Q: The target is a fatty acid-binding protein 2-like sequence from Schistocerca: MVKQFSGKKYELDVASQENMDAFLEAAGIAEADRRKEILGHNMTIGVTVNGDEYTFSLEAAGRKFDTKCKLDEEFDETLWDTTTRSKYSVKGGDTVVHWSRYPDGKVITSETKYSADKALQTITLGDVVAKKTFKAK

The binder is a nanobody that starts as: QVQLVESGGGLVQPGGSLRLSCAASGFTFSDYGMIWVRQAPGKGPEWIAYIDDKGVIYRDDSTKGRFTISRDNAKNTLYLQMTSLKPEDTALYYCARFVYAFFGGPYRGPGTQVTVSS

Predicted structure:
């Protein structure tokens, strides 16, 4: 279950990224130098569970984000410059599904499958699908 | 280099109006959606309005018609017309180039302060 990985940190294996350049371009980052910079940065994710409250953490490019929510409930999630209508859920006991709807109605979905040694993430925007692997720290 | 610079903020009485501007440079302005965001002291950022590259407008329901986003692609400028201002509208207002996901957060301006007070 995802709860058994509470408090563990997983660090991006930069070389594992598949189709992330195309994803970043589709996401609105048209400048190739900026996409290359983002793709080369370290990234750390994790989940912390306290009762029915989940905290999904992201640390990237010197920034830290903590999102506190309950599973299976829509909420307003504020990213840096945008608030999305978001929901986190768990699938198959080990996979965190993150659904986010942007102001224009477009949706980004991710699925992150956790294990003791790694987290496998698939991210989707429209017909663009990217993948990356995080290794346990 | 992407640059966004906001202006038009200031001190205004309750019920008043302001027009904020956001001057864009370093990218093809007409190719991107643009967003206005505000942040009050001690609170997280709150998006206000979004206008896409085709001019379609999306607004947060909480401002219900008091705030109107627009763009002038010939002048590379984004606007926010604010009316019927209330003390709770007091915040730092900034524009940003819209991106999906948080990767693109650094494409924002420094903001312009709006203070609504007697």
């Amino acid at each position: 279950m995802v709860k058994q990985f509470s408090g563990k940190k997983y660090e991006l294996d930069v070389a594992s990224q598949e189709n992330m350049d195309a994803f970043l371009e589709a996401a609105g980052i048209a400048e190739a130098d900026r996409r290359k910079e983002i793709l080369g940065h370290n990234m750390t994710i994790g989940v912390t569970v306290n009762g029915d409250e989940y905290t999904f953490s992201l640390e990237a490019a010197g920034r830290k984000f903590d999102t506190k929510c309950k599973l299976d409930e829509e909420f307003d999630e504020t990213l840096w410059d945008t608030t999305t209508r978001s929901k986190y859920s768990v699938k198959g006991g080990d996979t965190v599904v993150h659904w986010s709807r942007y102001p224009d109605g477009k949706v980004i979905t991710s699925e992150t499958k956790y294990s003791a040694d790694k987290a496998l993430q698939t991210i989707t925007l429209g017909d663009v699908v990217a993948k990356k692997t995080f290794k346990a720290k | 280099q992407v640059q966004l610079v906001e202006s038009g903020g200031g001190l205004v009485q309750p019920g008043g109006s302001l027009r904020l501007s956001c001057a864009a440079s370093g990218f093809t302005f007409s190719d991107y959606g643009m967003i206005w965001v505000r942040q009050a002291p001690g609170k997280g950022p709150e998006w206000i309005a979004y206008i896409d590259d085709k001019g379609v407008i999306y607004r947060d329901d909480s401002t219900k018609g008091r705030f109107t986003i627009s763009r002038d692609n010939a002048k590379n400028t984004l606007y926010l017309q604010m009316t019927s201002l209330k003390p709770e509208d007091t915040a730092l207002y900034y524009c940003a180039r819209f991106v999906y996901a948080f990767f693109g957060g650094p494409y924002r301006g420094p903001g312009t302060q709006v203070t609504v007070s007697s």

How does it sit?

A: With each chain numbered sequentially, CDR3 makes most of the contacts. Binder Y100 lies among target A27, Y102, D104, K106 and L125, F98 rests on target Y102 and P103, and R97 forms a salt bridge with target E31. CDR2 covers target P103 and D104, while the framework meets target T78, D81 and T83. All structures and effects here come from a computer model's assessment of the interface, with nothing measured in a lab.

Q: What does A96→Q do at the base of CDR3?

A: The predicted effect is neutral. Alanine has no stable contact and glutamine only grazes target D81 and T82, so the parent sequence stays.

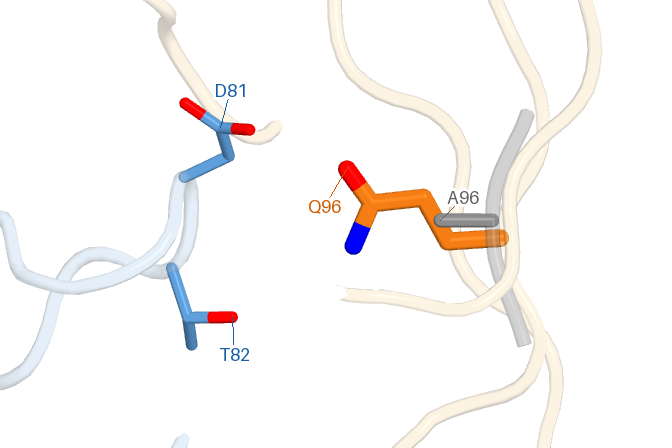
A96→Q beside target D81 and T82, with the old side chain gray, the new one orange and target residues blue. Each close-up shows one of several predicted models, with close polar atoms joined by dashes; the text follows the consensus of the predictions, so the two can differ.

Q: And Y50→R in CDR2?

A: Again no change is predicted. Arginine keeps tyrosine's contact with target D104 and adds a salt bridge, but binder F98 loses target P103, perhaps offsetting that. Tyrosine stays.

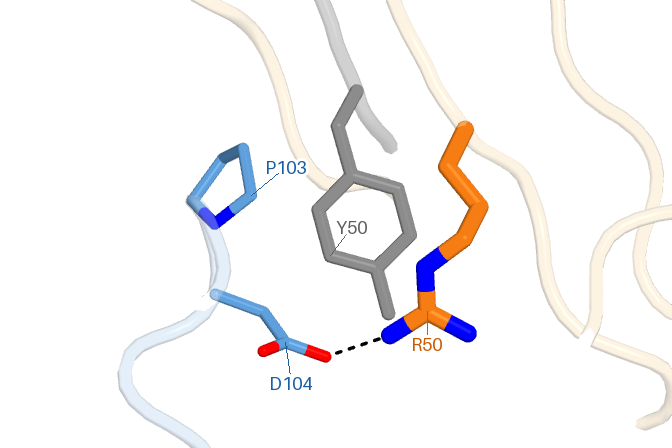
Y50→R near target P103 and D104.

Q: What about V99→I with Y107→Q in CDR3?

A: This mutant is predicted to be neutral and is set aside. Isoleucine rests on target I29 as valine does, while glutamine only skims target R34, which tyrosine leans on.

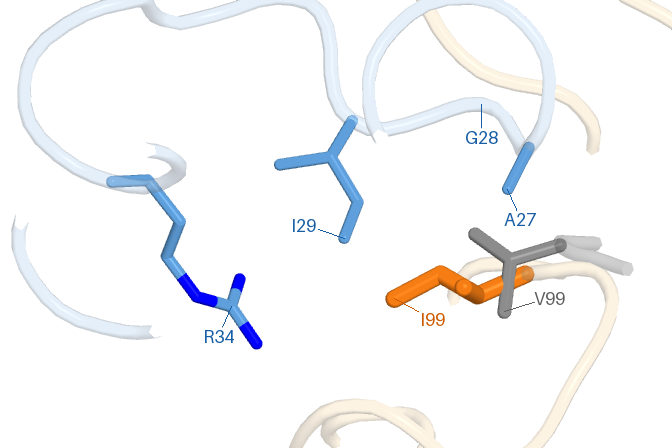
V99→I near target G28 and I29.

Q: R97→Y with F102→G, in the same loop?

A: Their predicted effect is neutral, and neither is kept. The salt bridge to target E31 and the packing on target L58 and L79 disappear, suggesting these are dispensable here.

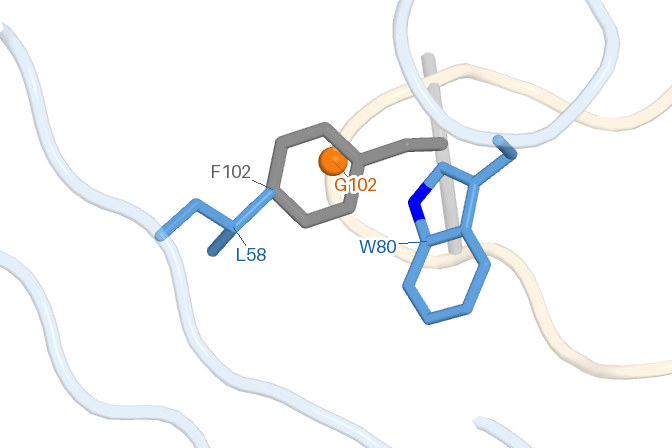
F102→G near target L58 and W80, with the old binder overlaid on the new pose.

Q: How does F98→E fare?

A: The predicted effect is negative. The ring lies on target Y102 and P103, whereas the glutamate mutant has no reliable pose. A charge probably suits that surface poorly.

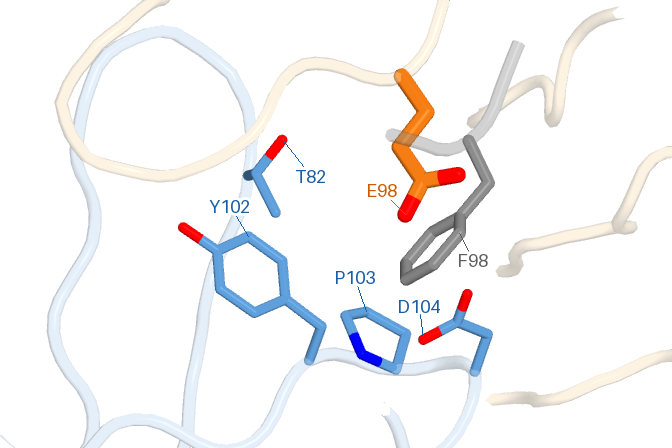
F98→E near target Y102 and P103.

Q: And Y100→I?

A: That prediction is negative too, with the binder's placement uncertain. Tyrosine hydrogen-bonds to target D104 and pairs backbones with target A27. Isoleucine lacks the ring and hydroxyl, which may unseat the loop.

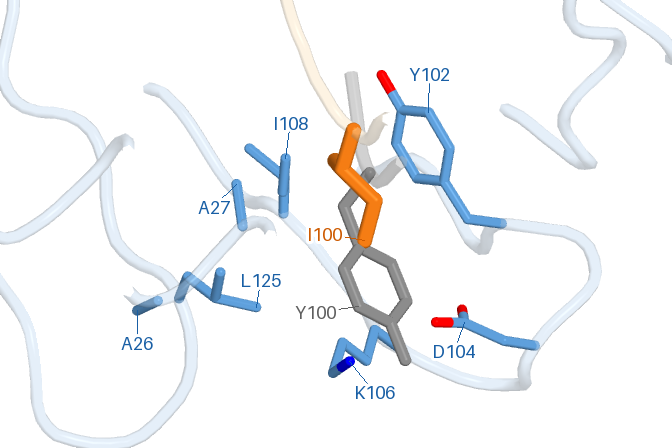
Y100→I among target A27, Y102 and D104.

Q: What happens with G105→P, further along CDR3?

A: Its predicted effect is positive, making it the parent sequence. Glycine hardly reaches target W80, while proline sits against it and may also stiffen the loop. Binder F102 loses target L58.

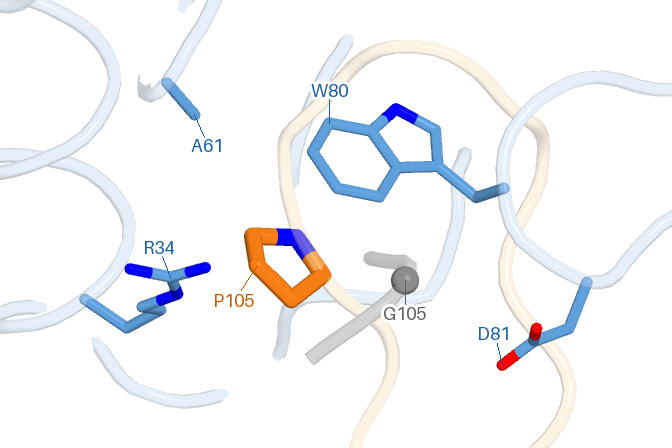
G105→P near target W80 and D81.

Q: A101→G with P106→G?

A: The prediction is neutral, so neither carries forward. G101 makes a backbone hydrogen bond to target Y102 that alanine lacks in this parent sequence, but G106 gives up proline's contact with target W80.

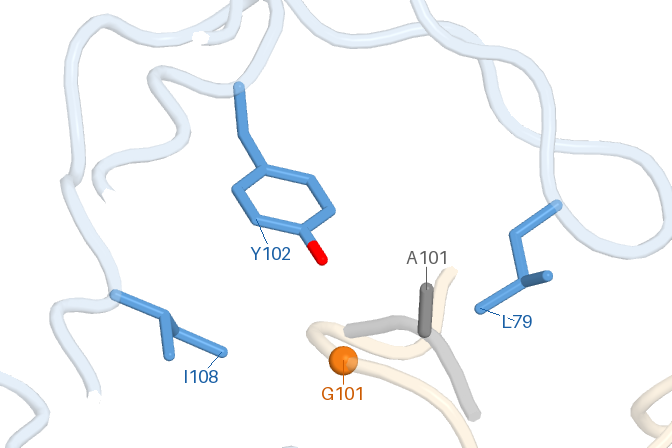
A101→G near target L79, Y102 and I108.

Q: What of F102→A with G104→A?

A: Together they have a positive predicted effect, and both join the parent sequence. Binder position 102 lets go of target L79, while A104 settles on helix residue I38 of the target, where glycine made only glancing contacts nearby. Either the new methyl or the reduced bulk could be responsible.

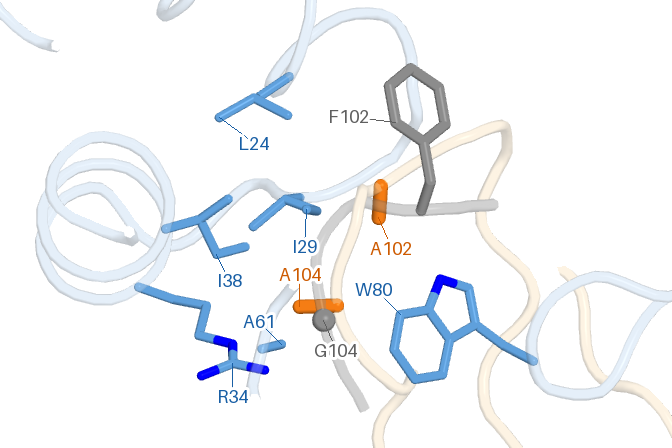
F102→A and G104→A near target I38 and W80, with the old binder overlaid on the new pose.

Q: R97→W with Y100→I?

A: The predicted effect is strongly negative, and no dependable pose emerges. The side chains that bond to target E31 and D104 are both gone. Y100→I is unfavorable alone, but tryptophan's share is unknown.

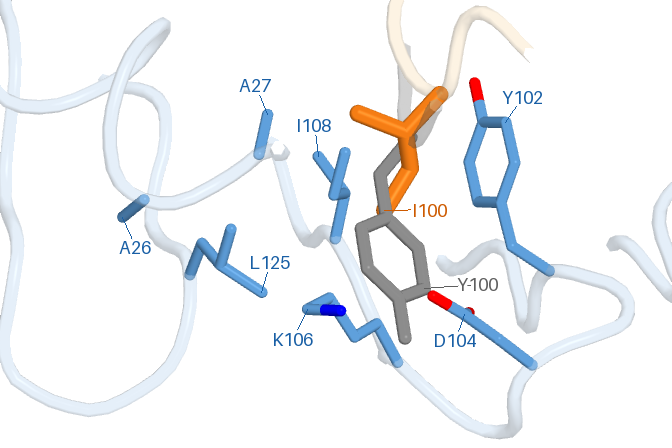
Y100→I among target A27, D104 and K106.

Q: How about Y58→A in CDR2 with A102→W?

A: This one has a large negative predicted effect. Binder position 58 keeps target P103 but loses D104, while tryptophan reaches target L79 and makes a backbone hydrogen bond to target W80. The lost ring, the added bulk or both may matter.

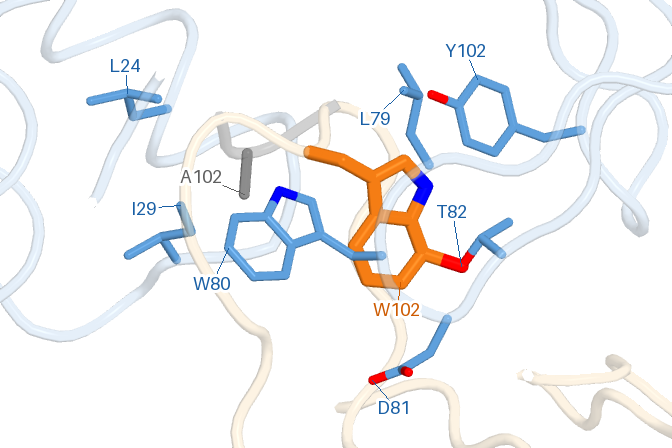
A102→W near target L79 and W80.

Q: And Y58→T with A102→F?

A: Strongly negative again, by prediction. Threonine hydrogen-bonds to the backbone of target P103 but loses D104, and phenylalanine meets target L79 and H98. Both mutants shrink position 58 and enlarge 102, so the causes remain entangled.

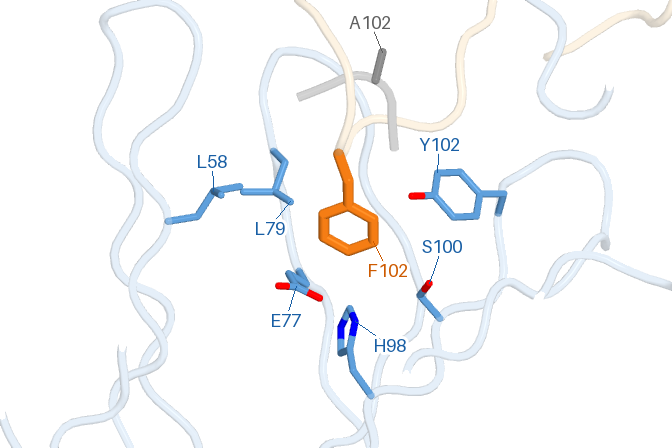
A102→F near target L79 and H98, with the old binder overlaid on the new pose.

Q: What does I35→Y do in CDR1?

A: The predicted effect is negative. Both residues merely brush target D81 and T82, so the contacts don't explain it.

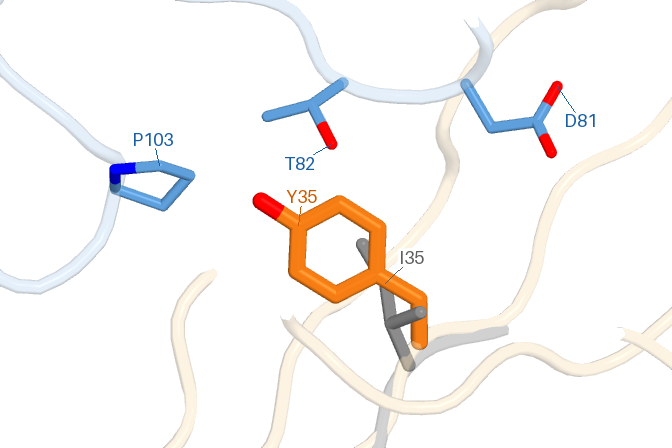
I35→Y near target D81 and T82.

Q: A101→V with P106→E?

A: The pair is positive in the prediction and carries forward. Valine trades a backbone hydrogen bond to target Y102 for hydrophobic contact with target L24 and I29. Glutamate leaves proline's partners, target W80 and D81, and just reaches target R34. Binder Y32 also gains hydrogen bonds to target A30 and E31. Neither edit can be credited alone.

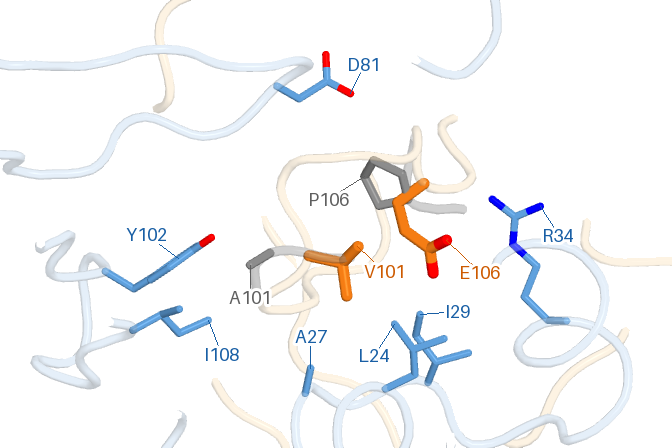
A101→V and P106→E near target L24, I29 and R34.

Q: What about E106→S?

A: A strongly negative effect is predicted. Serine hydrogen-bonds to target D81, but binder Y32, V99 and P105 lose packing on target E31, G28 and A61 respectively. The new bond may pull the loop askew, or glutamate's charge may help near target R34.

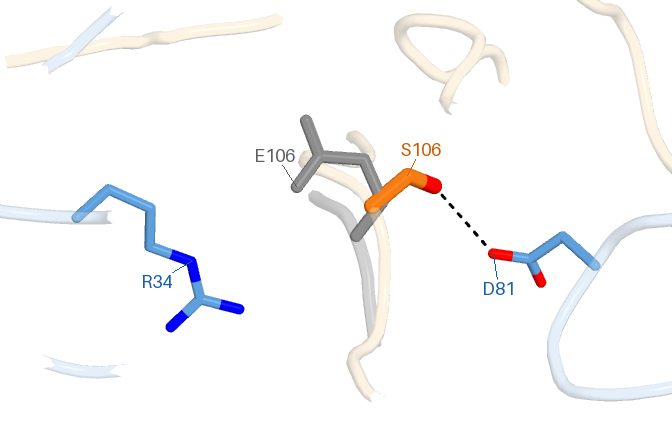
E106→S near target R34 and D81.

Q: How does Y50→R fare in this parent sequence?

A: Here the predicted effect is negative. The salt bridge to target D104 forms again, but binder Y58 and F98 lose target P103, and F98 also loses target T82. The lost packing seems to outweigh the charge pair.

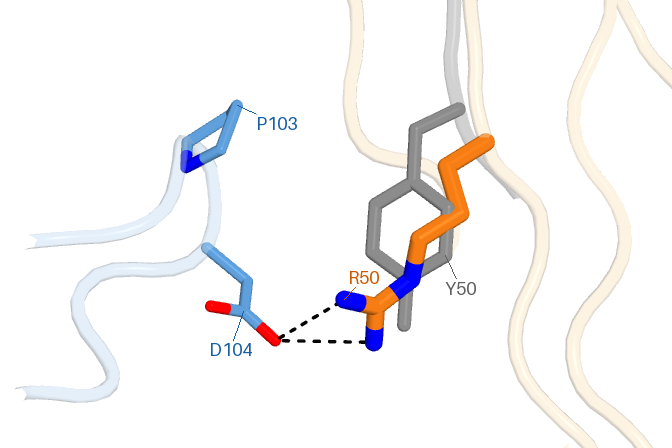
Y50→R beside target P103 and D104.

Q: And Y50→V?

A: Its predicted effect is positive, and it is kept. The contact moves from target D104 to P103, whose nonpolar ring plausibly suits valine. Binder F98 gains target D104 and Y100 gains target I108, although Y58 loses target P103.

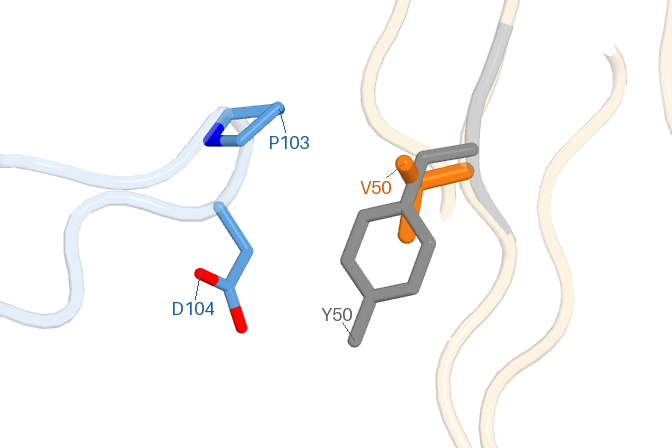
Y50→V beside target P103 and D104.

Q: What does P105→F do?

A: The prediction is strongly negative. Phenylalanine lies against target A61 and W80, but proline's backbone hydrogen bond to target R34 is lost. Loop shape probably matters more here than side-chain area.

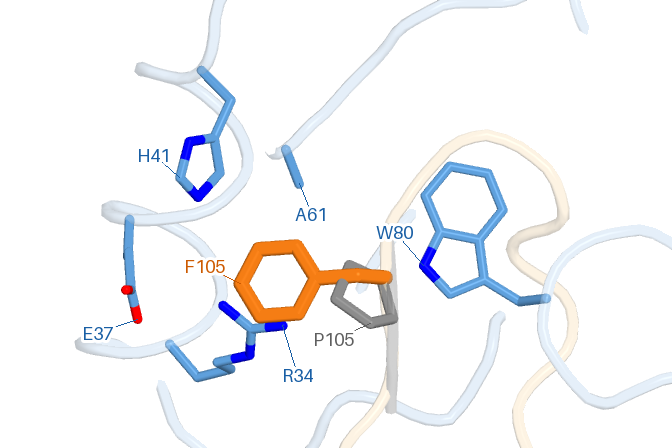
P105→F near target R34, A61 and W80.

Q: Which design comes out best?

A: The one carrying Y50→V, A101→V, F102→A, G104→A, G105→P and P106→E. Its predicted effect relative to the start is strongly positive, and its interface is modelled with confidence: QVQLVESGGGLVQPGGSLRLSCAASGFTFSDYGMIWVRQAPGKGPEWIAVIDDKGVIYRDDSTKGRFTISRDNAKNTLYLQMTSLKPEDTALYYCARFVYVAFAPEYRGPGTQVTVSS

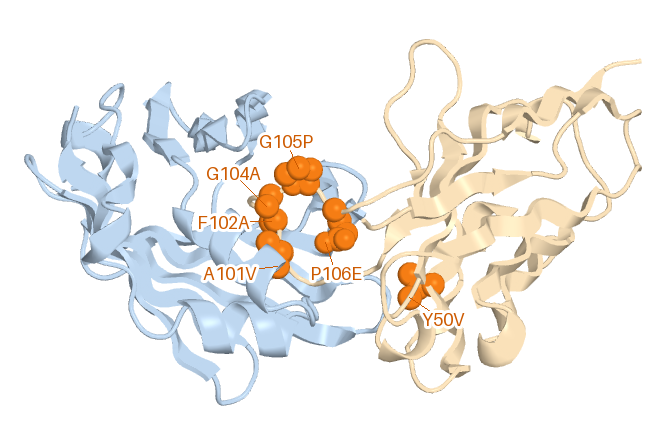
The final complex, with the target pale blue, the binder pale orange and the changed side chains as orange spheres.

Q: What does this target want from a binder?

A: The predictions favor aromatic anchors at binder F98 and Y100, against target Y102 to D104. They favor a compact, hydrophobic CDR3 around binder F103, which lies on target M20, L24, I38 and M43. That means valine at 101 for target L24 and I29, alanines at 102 and 104, and proline at 105 against target W80, though the valine and alanines are supported only by paired edits. Glutamate is preferred to serine at binder 106. In CDR2, they favor valine at 50 on target P103 and probably tyrosine at 58 on target D104.

They disfavor glutamate at binder 98, isoleucine at 100, large rings at 35 or 105, and shrinking 58 while enlarging 102. A new salt bridge or hydrogen bond brings no predicted gain here when it costs surrounding packing, as with binder R50 and S106.